The starting design was an 85-residue minibinder lying against the bacterial UPF0102 protein SAMN05660206_108129. Nothing here was measured: all structures and outcomes were computed.

Target sequence: MATHLQLGQFGEQEAKRYLEAQAYQILATNWRYKHWEVDIIAKDADILVFVEVKIRTSTAFGEPFSFVDERKQRNLIKAAEAYLRINGHEGDIRFDIVSIHVQNNKEANVQLIKDAFWSN

Starting binder: MRRYPPGTRAPARVFLAVIDPGFAYLYTRYEIGGKTRQYVSPMPIPPRPLTDAEIEALFAEAIRRAEARTGIRLTVLETRPPARR

Predicted structure:
Amino acid sequence: MATHLQLGQFGEQEAKRYLEAQAYQILATNWRYKHWEVDIIAKDADILVFVEVKIRTSTAFGEPFSFVDERKQRNLIKAAEAYLRINGHEGDIRFDIVSIHVQNNKEANVQLIKDAFWSN
Amino acid sequence: MRRYPPGTRAPARVFLAVIDPGFAYLYTRYEIGGKTRQYVSPMPIPPRPLTDAEIEALFAEAIRRAEARTGIRLTVLETRPPARR
């Protein structure tokens, strides 16, 4: 069984690989500024995308893999605003979720949810 | 593909967020081609509570910028000012 840190690193690497295969341009991984954190910041064509990576090893069925609670949504929106402020972006933005279900530490089922939530 | 035929119209909503004293974002959310898009406009503001007139001017400028960049005429359904202190 992989450690918690090893799972996080694996999941982020898998998400990055998947997004690159979807023609996203990765701008940053594990972006941090003060208490703000964003897992992946990327471009999908001319859209600036803030990505939350969810990693699951659970066998529980029925939970929406795209679920991000309201507190997490607000935190990600605030982190995105910090990034926009620092980098001076004007234009279209989007929030995506990459959900990764890890089986046996070697197999990953990756799902991308574009436009997962909005800032308001 | 950011270009749309001339005369394209889309419904929109505009939201104002004050980020810190002196700075705000205006978010123009618009619907086109069955998709929702969100355009972010950075705006310097006075480092004090904004008057109603200043808020209306910010909404107007955000709409102007989004229309200029997209080539779309926006039909604004709603504007939301910042929460008051």

The binder's third strand paired with a target strand, its Gln38 and Val40 making backbone hydrogen bonds to target Ile93 and Gly91. From the second strand, binder Phe23, Tyr25 and Tyr27 rested on the target helix bearing Glu81, Leu84 and Arg85. Target loops around Glu90 and Trp118 completed much of the site.

Variant p.Gly22Asp/p.Pro82Ile behaved as a greatly improved binder in the prediction. Neither loop position had held a steady contact; now Asp22 grazed target Arg85, a plausible charge match, and Ile82 leaned on target Asn120. The binder's tail also reached target Glu81 and Lys78. The substitutions could not be credited separately, and both entered the running best.

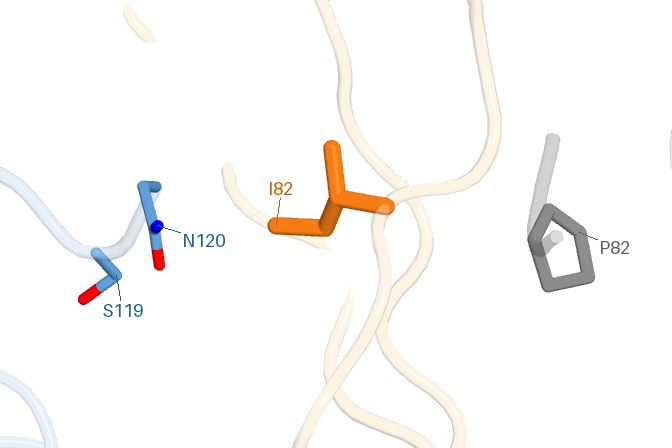
p.Pro82Ile near target Ser119 and Asn120, with the old binder overlaid on the new pose (old side chain gray, new orange, target blue). Here and below, any dashes link polar atoms that lie close in one sampled model; the text follows the consensus of the predictions, so the two can differ.

Mutant p.Arg29Tyr/p.Tyr30Leu/p.Val40Glu was expected to weaken binding severely. It could not be placed reliably. Val40 had nestled against target Leu84 and Ile93, probably a poor home for a carboxylate, though the side chains meeting target Trp118 (Arg29) and Asp92 (Tyr30) changed too.

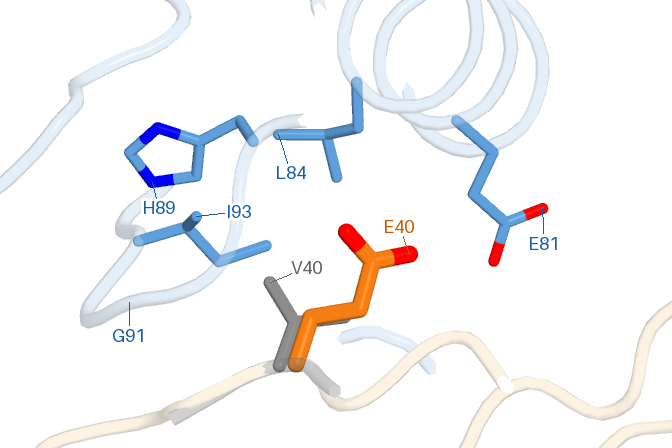
p.Val40Glu, overlaid on the earlier pose, near target Leu84 and Ile93.

Computed for p.Tyr25His/p.Thr36Met/p.Arg37Tyr: much weaker binding to the target. His25 stayed on the target helix without tyrosine's hydrogen bonds, and Met36 still touched target Trp118. Third-strand Tyr37 lost arginine's contact with target Ile47 and salt bridge to Asp92, a likely part of the cost.

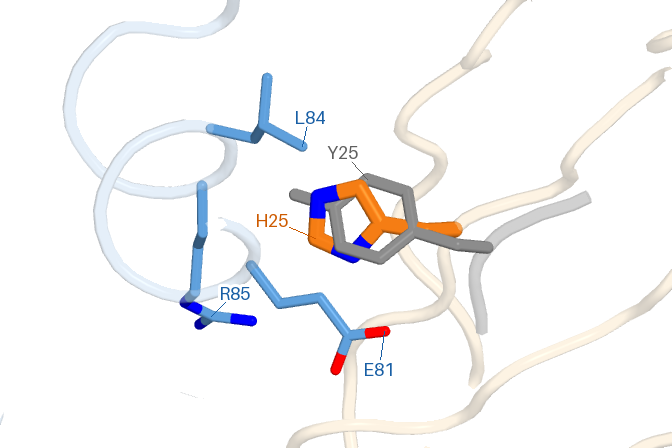
p.Tyr25His beside target Glu81, Leu84 and Arg85.

When p.Gln38Phe/p.Pro46Asp/p.Ile82Arg was assessed, the modelled binder fell far below the running best. Phe38 kept the strand pairing and reached target Trp118, while binder Arg29 left that ring, perhaps displaced. In the binder's loops, position 82 lost target Asn120 and position 46 remained unengaged.

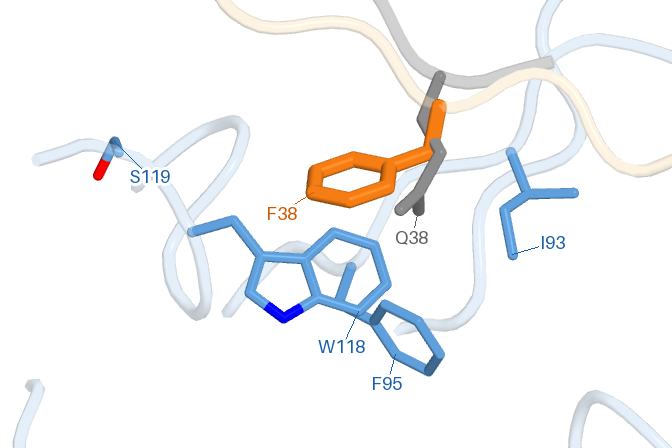
p.Gln38Phe beside target Ile93, Phe95 and Trp118.

Carrying p.Phe23Arg/p.Tyr39Leu/p.Ser41Gly, the binder was predicted to bind far worse than the running best. No dependable pose emerged. Leucine and glycine lacked the hydroxyls that Tyr39 and Ser41 had offered target Glu90, and Arg23 may have repelled target Arg85, where phenylalanine had rested.

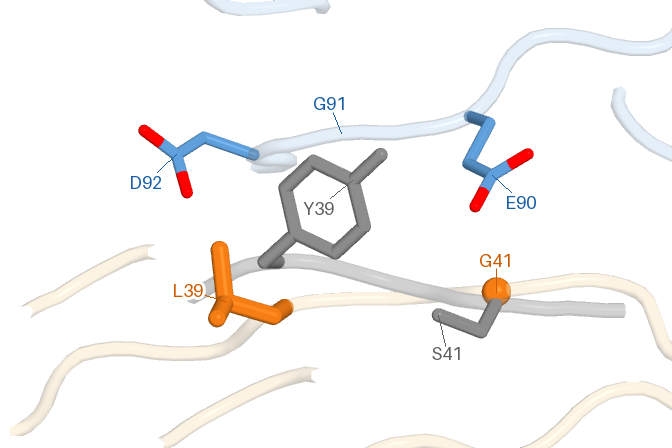
p.Tyr39Leu and p.Ser41Gly with target Glu90, Gly91 and Asp92.

The bottom line on p.Tyr27His/p.Tyr39Arg/p.Ile82Ala was poorer predicted binding. His27 retained the hydrogen bond to target Glu81, and Arg39 formed a salt bridge with target Glu90. These apparently did not offset the packing lost at target Ser119, Asn120 and Leu84.

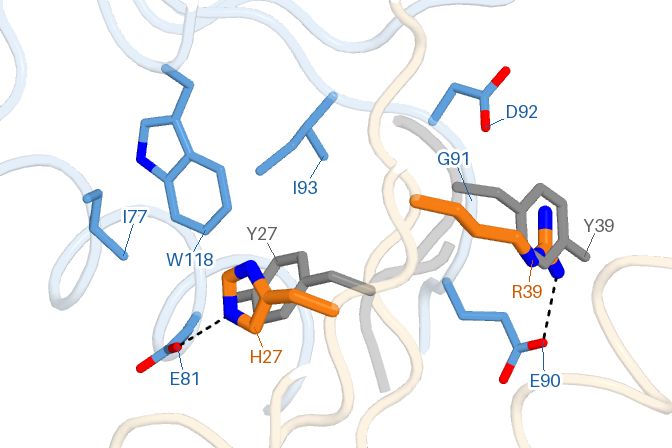
p.Tyr39Arg and p.Tyr27His with target Glu81, Glu90 and Gly91.

Variant p.Phe23Asn/p.Arg37Lys/p.Tyr39Val behaved as a badly compromised binder in the model. Its placement was uncertain. Lysine preserved the charge that had paired with target Asp92, but the rings covering target Arg85 and Glu90 were gone, possibly leaving too little packing surface.

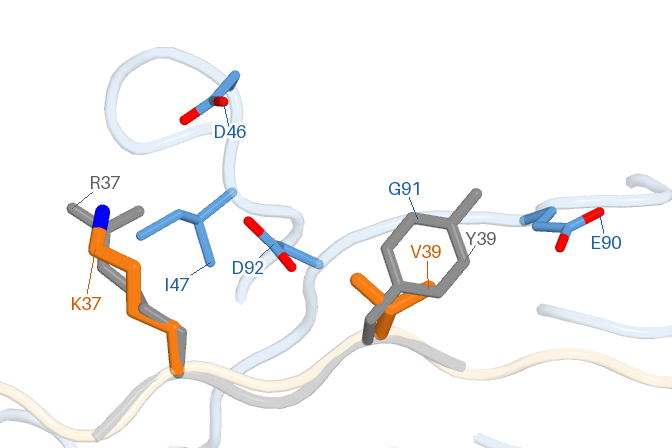
p.Tyr39Val and p.Arg37Lys, overlaid on the earlier pose, near target Ile47, Glu90 and Asp92.

Mutant p.Tyr25Arg/p.Tyr39Gln was expected to weaken binding sharply. Arg25 lost tyrosine's hydrogen bonds and lay against target Leu84 and Arg85, probably unwelcoming neighbours for a positive charge. Gln39 bonded to target Asp92 instead of Glu90, and binder Phe23 and Ser41 lost their holds.

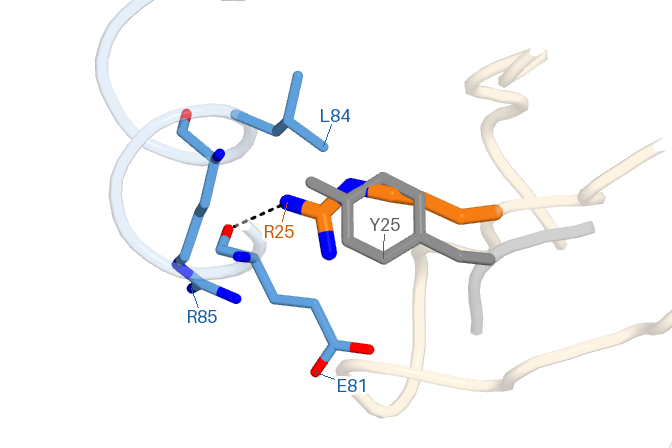
p.Tyr25Arg beside target Glu81, Leu84 and Arg85.

Computed for p.Tyr25Glu/p.Tyr30Glu: far weaker binding. The mutant had no trustworthy pose. The second-strand tyrosines had contacted target Glu81 and Asp92 respectively, so repulsion between acids was a reasonable explanation.

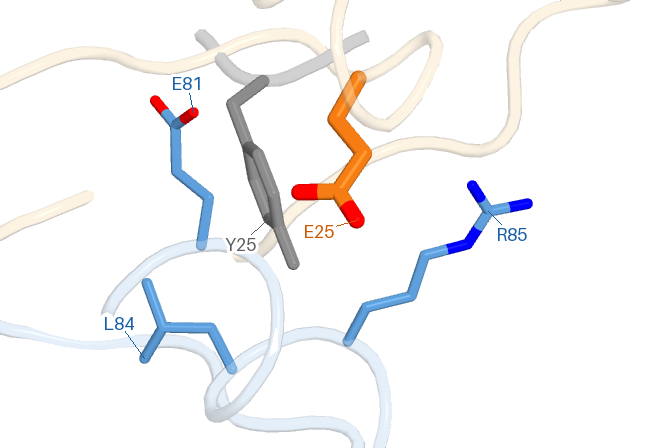
p.Tyr25Glu, overlaid on the earlier pose, near target Glu81 and Leu84.

On assessment, p.Asp20Phe/p.Tyr25Arg/p.Arg37Tyr was predicted to underperform the running best by a wide margin. Its position was unresolved. First-strand Asp20 had formed a salt bridge with target Arg85, as had Arg37 with target Asp92. Aromatic replacements could not, and arginine probably suited Tyr25's site on target Leu84 poorly.

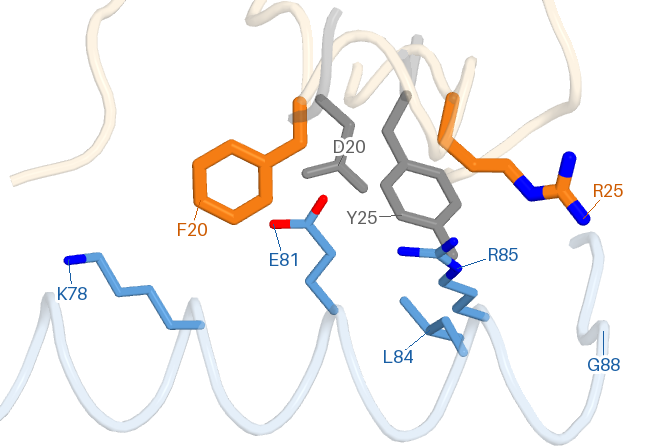
p.Tyr25Arg and p.Asp20Phe with target Glu81, Leu84 and Arg85.

With p.Asp20Trp/p.Phe23Thr/p.Tyr27Arg, the modelled binder bound much worse than the running best. At target Arg85, Trp20 traded a salt bridge for packing, and Thr23 traded packing for a hydrogen bond. Arg27 paired with target Glu81 but lacked tyrosine's packing. Binder Tyr25 and Tyr39 lost hydrogen bonds, suggesting a looser fit overall.

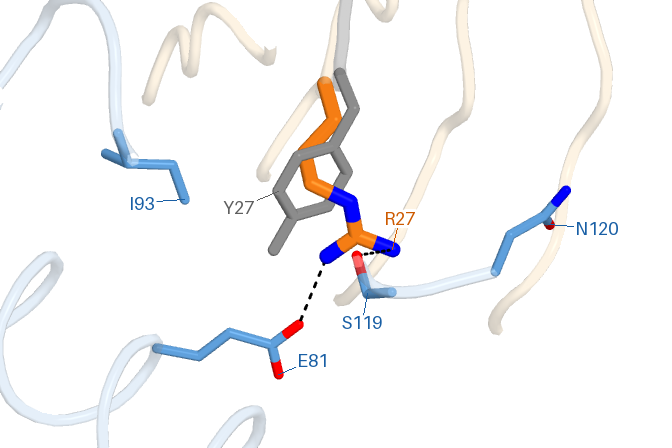
p.Tyr27Arg beside target Glu81, Ile93 and Ser119.

For p.Tyr27Phe/p.Tyr39Gln, the bottom line was much poorer computed binding. Lacking a hydroxyl, Phe27 left target Glu81 for the hydrophobic Ile77, Ile93 and Trp118, while Gln39 switched from target Glu90 to Asp92. The binder shifted and Val40 lost its backbone bond to target Gly91, so either tyrosine may have helped align the strands.

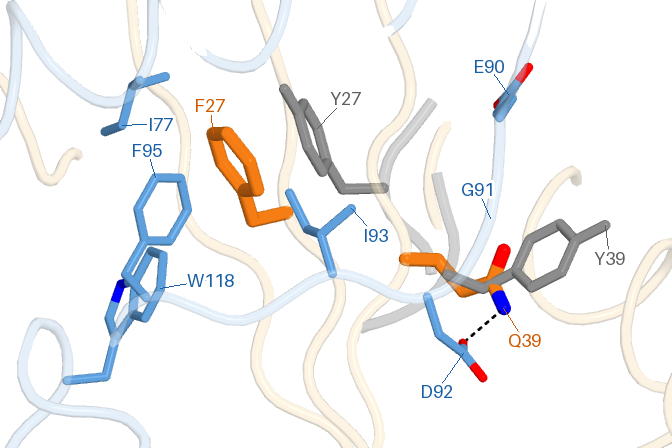
p.Tyr27Phe and p.Tyr39Gln with target Ile77, Asp92, Ile93 and Trp118.

Variant p.Arg3Tyr/p.Val40Trp/p.Ser41Arg was modelled as a heavily compromised binder. No convincing complex formed. Binder loop position 3 had made no lasting contact. More likely, tryptophan overfilled valine's space against target Leu84 and Ile93, or arginine failed to reproduce serine's bond to target Glu90.

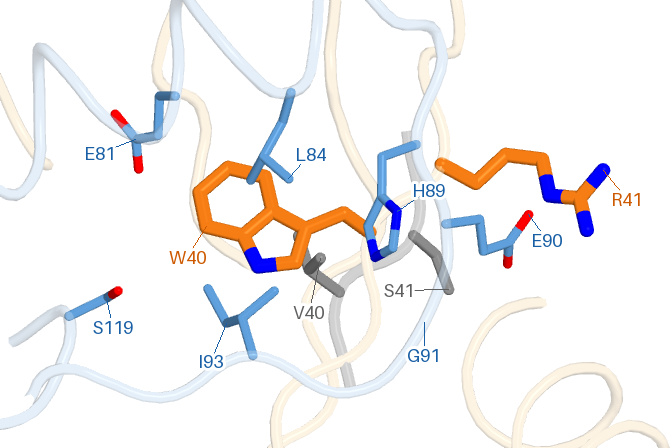
p.Val40Trp and p.Ser41Arg, overlaid on the earlier pose, near target Leu84, Glu90 and Ile93.

Mutant p.Tyr25Ile/p.Tyr30Lys/p.Thr36Arg was expected to improve binding. Ile25 kept the packing against target Glu81 and Leu84 without tyrosine's hydrogen bonds, suggesting that nonpolar bulk sufficed. Third-strand Arg36 stayed on target Trp118 and reached target Asp115 with a salt bridge and a bond to its backbone. Lys30 gave up target Asp92, and Ile82 left target Asn120. All three substitutions joined the running best, their individual contributions unknown.

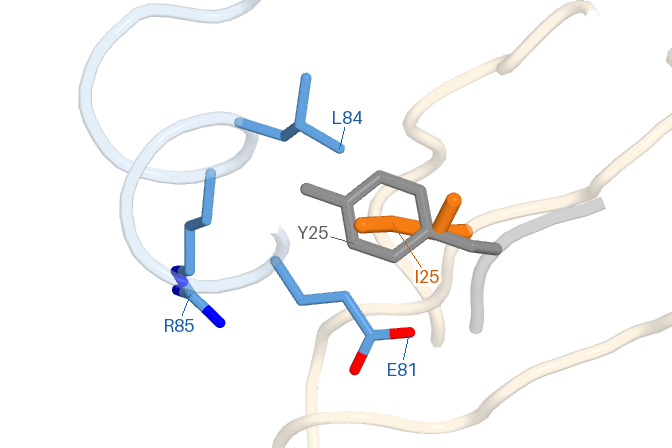
p.Tyr25Ile beside target Glu81, Leu84 and Arg85.

Computed for p.Ile25Lys/p.Tyr39Leu/p.Val40Ile: drastically weaker binding. The mutant could not be positioned with confidence. It put a charge where Ile25 had met target Leu84, removed the ring over target Glu90 and enlarged the side chain against target Ile93; any of these might have hurt.

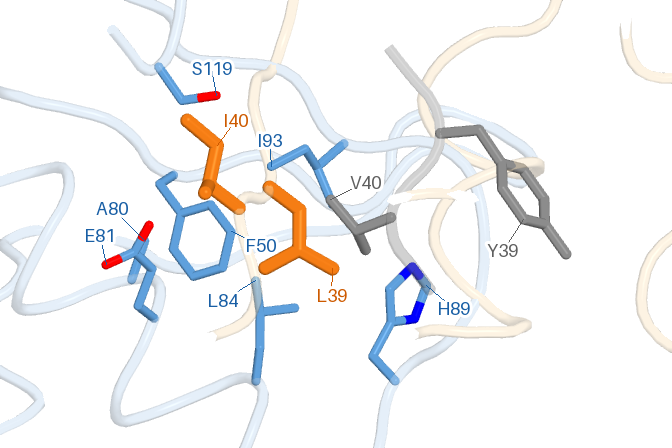
p.Val40Ile and p.Tyr39Leu, overlaid on the earlier pose, near target Leu84 and Ile93.

Once assessed, p.Asp22Glu/p.Phe23Tyr/p.Ile25His trailed far behind the running best in predicted binding. Its pose was unreliable. Asp22 had paired with target Arg85 and Phe23 had lain against it, and even conservative changes may have disturbed that fit. Histidine may also have been too polar for target Leu84.

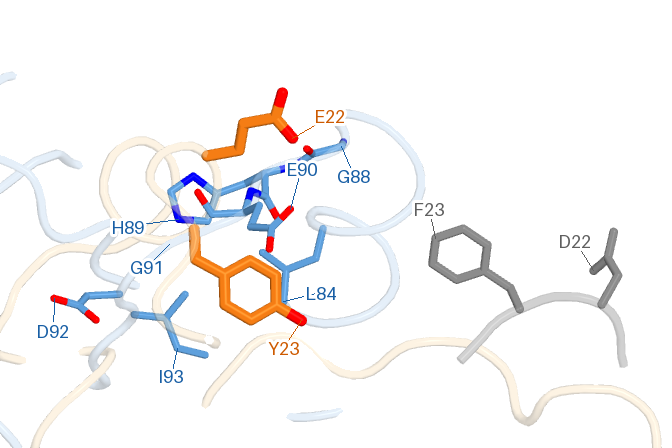
p.Phe23Tyr and p.Asp22Glu, overlaid on the earlier pose, near target Leu84, Gly88 and His89.

Carrying p.Tyr39Phe/p.Arg84Thr, the binder was predicted to bind much like the running best. Phe39 lost its hydrogen bond but still covered target Glu90 and Gly91, suggesting that the ring mattered more than the hydroxyl. In the tail, Thr84 dropped arginine's contacts with target Glu81, Ser119 and Asn120, while the binder's own Arg85 took over the Glu81 salt bridge, perhaps compensating. Neither substitution was kept.

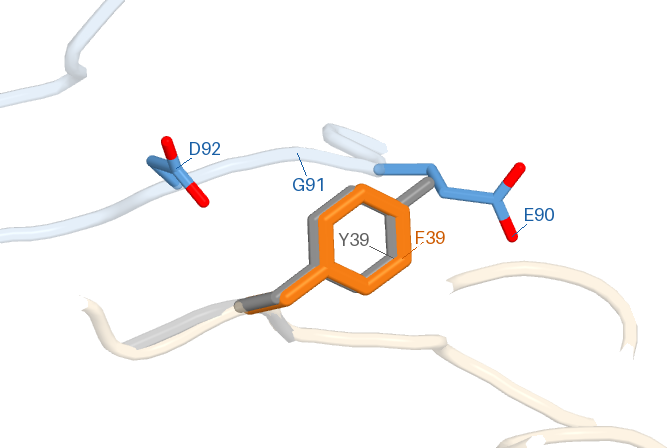
p.Tyr39Phe beside target Glu90, Gly91 and Asp92.

The bottom line on p.Asp20Glu/p.Tyr27Gln/p.Gln38Tyr was poorer modelled binding. Glu20 touched target Arg85 without the salt bridge, and Gln27 left target Glu81, bonding to Ser119 and Asn120. Tyr38 kept the strand pairing and reached target Trp118, but binder Arg36 lost part of its hold on target Asp115. The losses seemingly outweighed the gains.

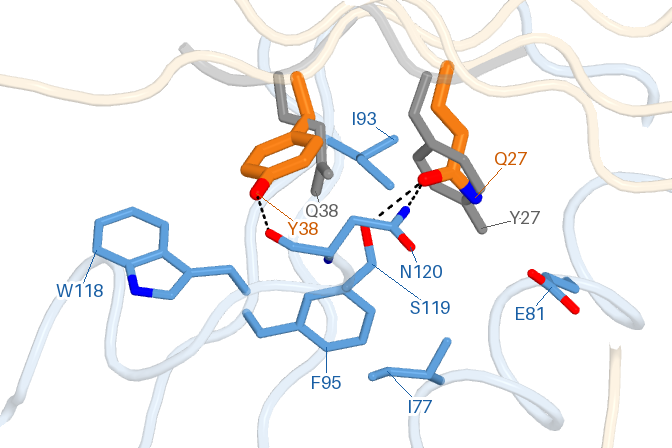
p.Gln38Tyr and p.Tyr27Gln with target Glu81, Trp118, Ser119 and Asn120.

The best design overall carried p.Gly22Asp, p.Tyr25Ile, p.Tyr30Lys, p.Thr36Arg and p.Pro82Ile. It ranked far above the start, with a confidently predicted interface.

Final binder: MRRYPPGTRAPARVFLAVIDPDFAILYTRKEIGGKRRQYVSPMPIPPRPLTDAEIEALFAEAIRRAEARTGIRLTVLETRPIARR

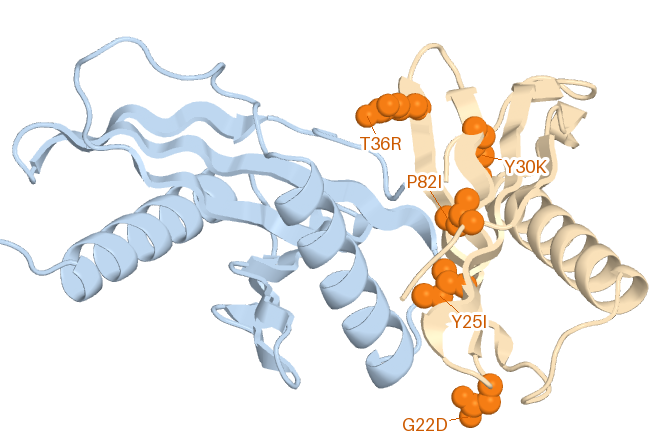
The final complex, with the target pale blue, the binder pale orange and side chains differing from the start as orange spheres.

The predictions favored a binder strand paired with target Gly91 and Ile93, carrying glutamine at 38, an aromatic ring at 39, compact valine at 40 and serine at 41. Against the target helix, they favored binder Phe23, a hydrophobic isoleucine or tyrosine at 25, and Tyr27 bonded to target Glu81. Complementary charges surrounded this core: binder Asp20 and Asp22 met target Arg85, and binder Arg36, Arg37 and Arg65 met target Asp115, Asp92 and Glu90 respectively.

Since substitutions always came in groups, each preference remained an inference. On that footing, the predictions favored avoiding charge or histidine at binder position 25, charge or extra bulk at 40, loss of the rings at 23, 27 and 39, and loss of the salt bridges at 20 and 37.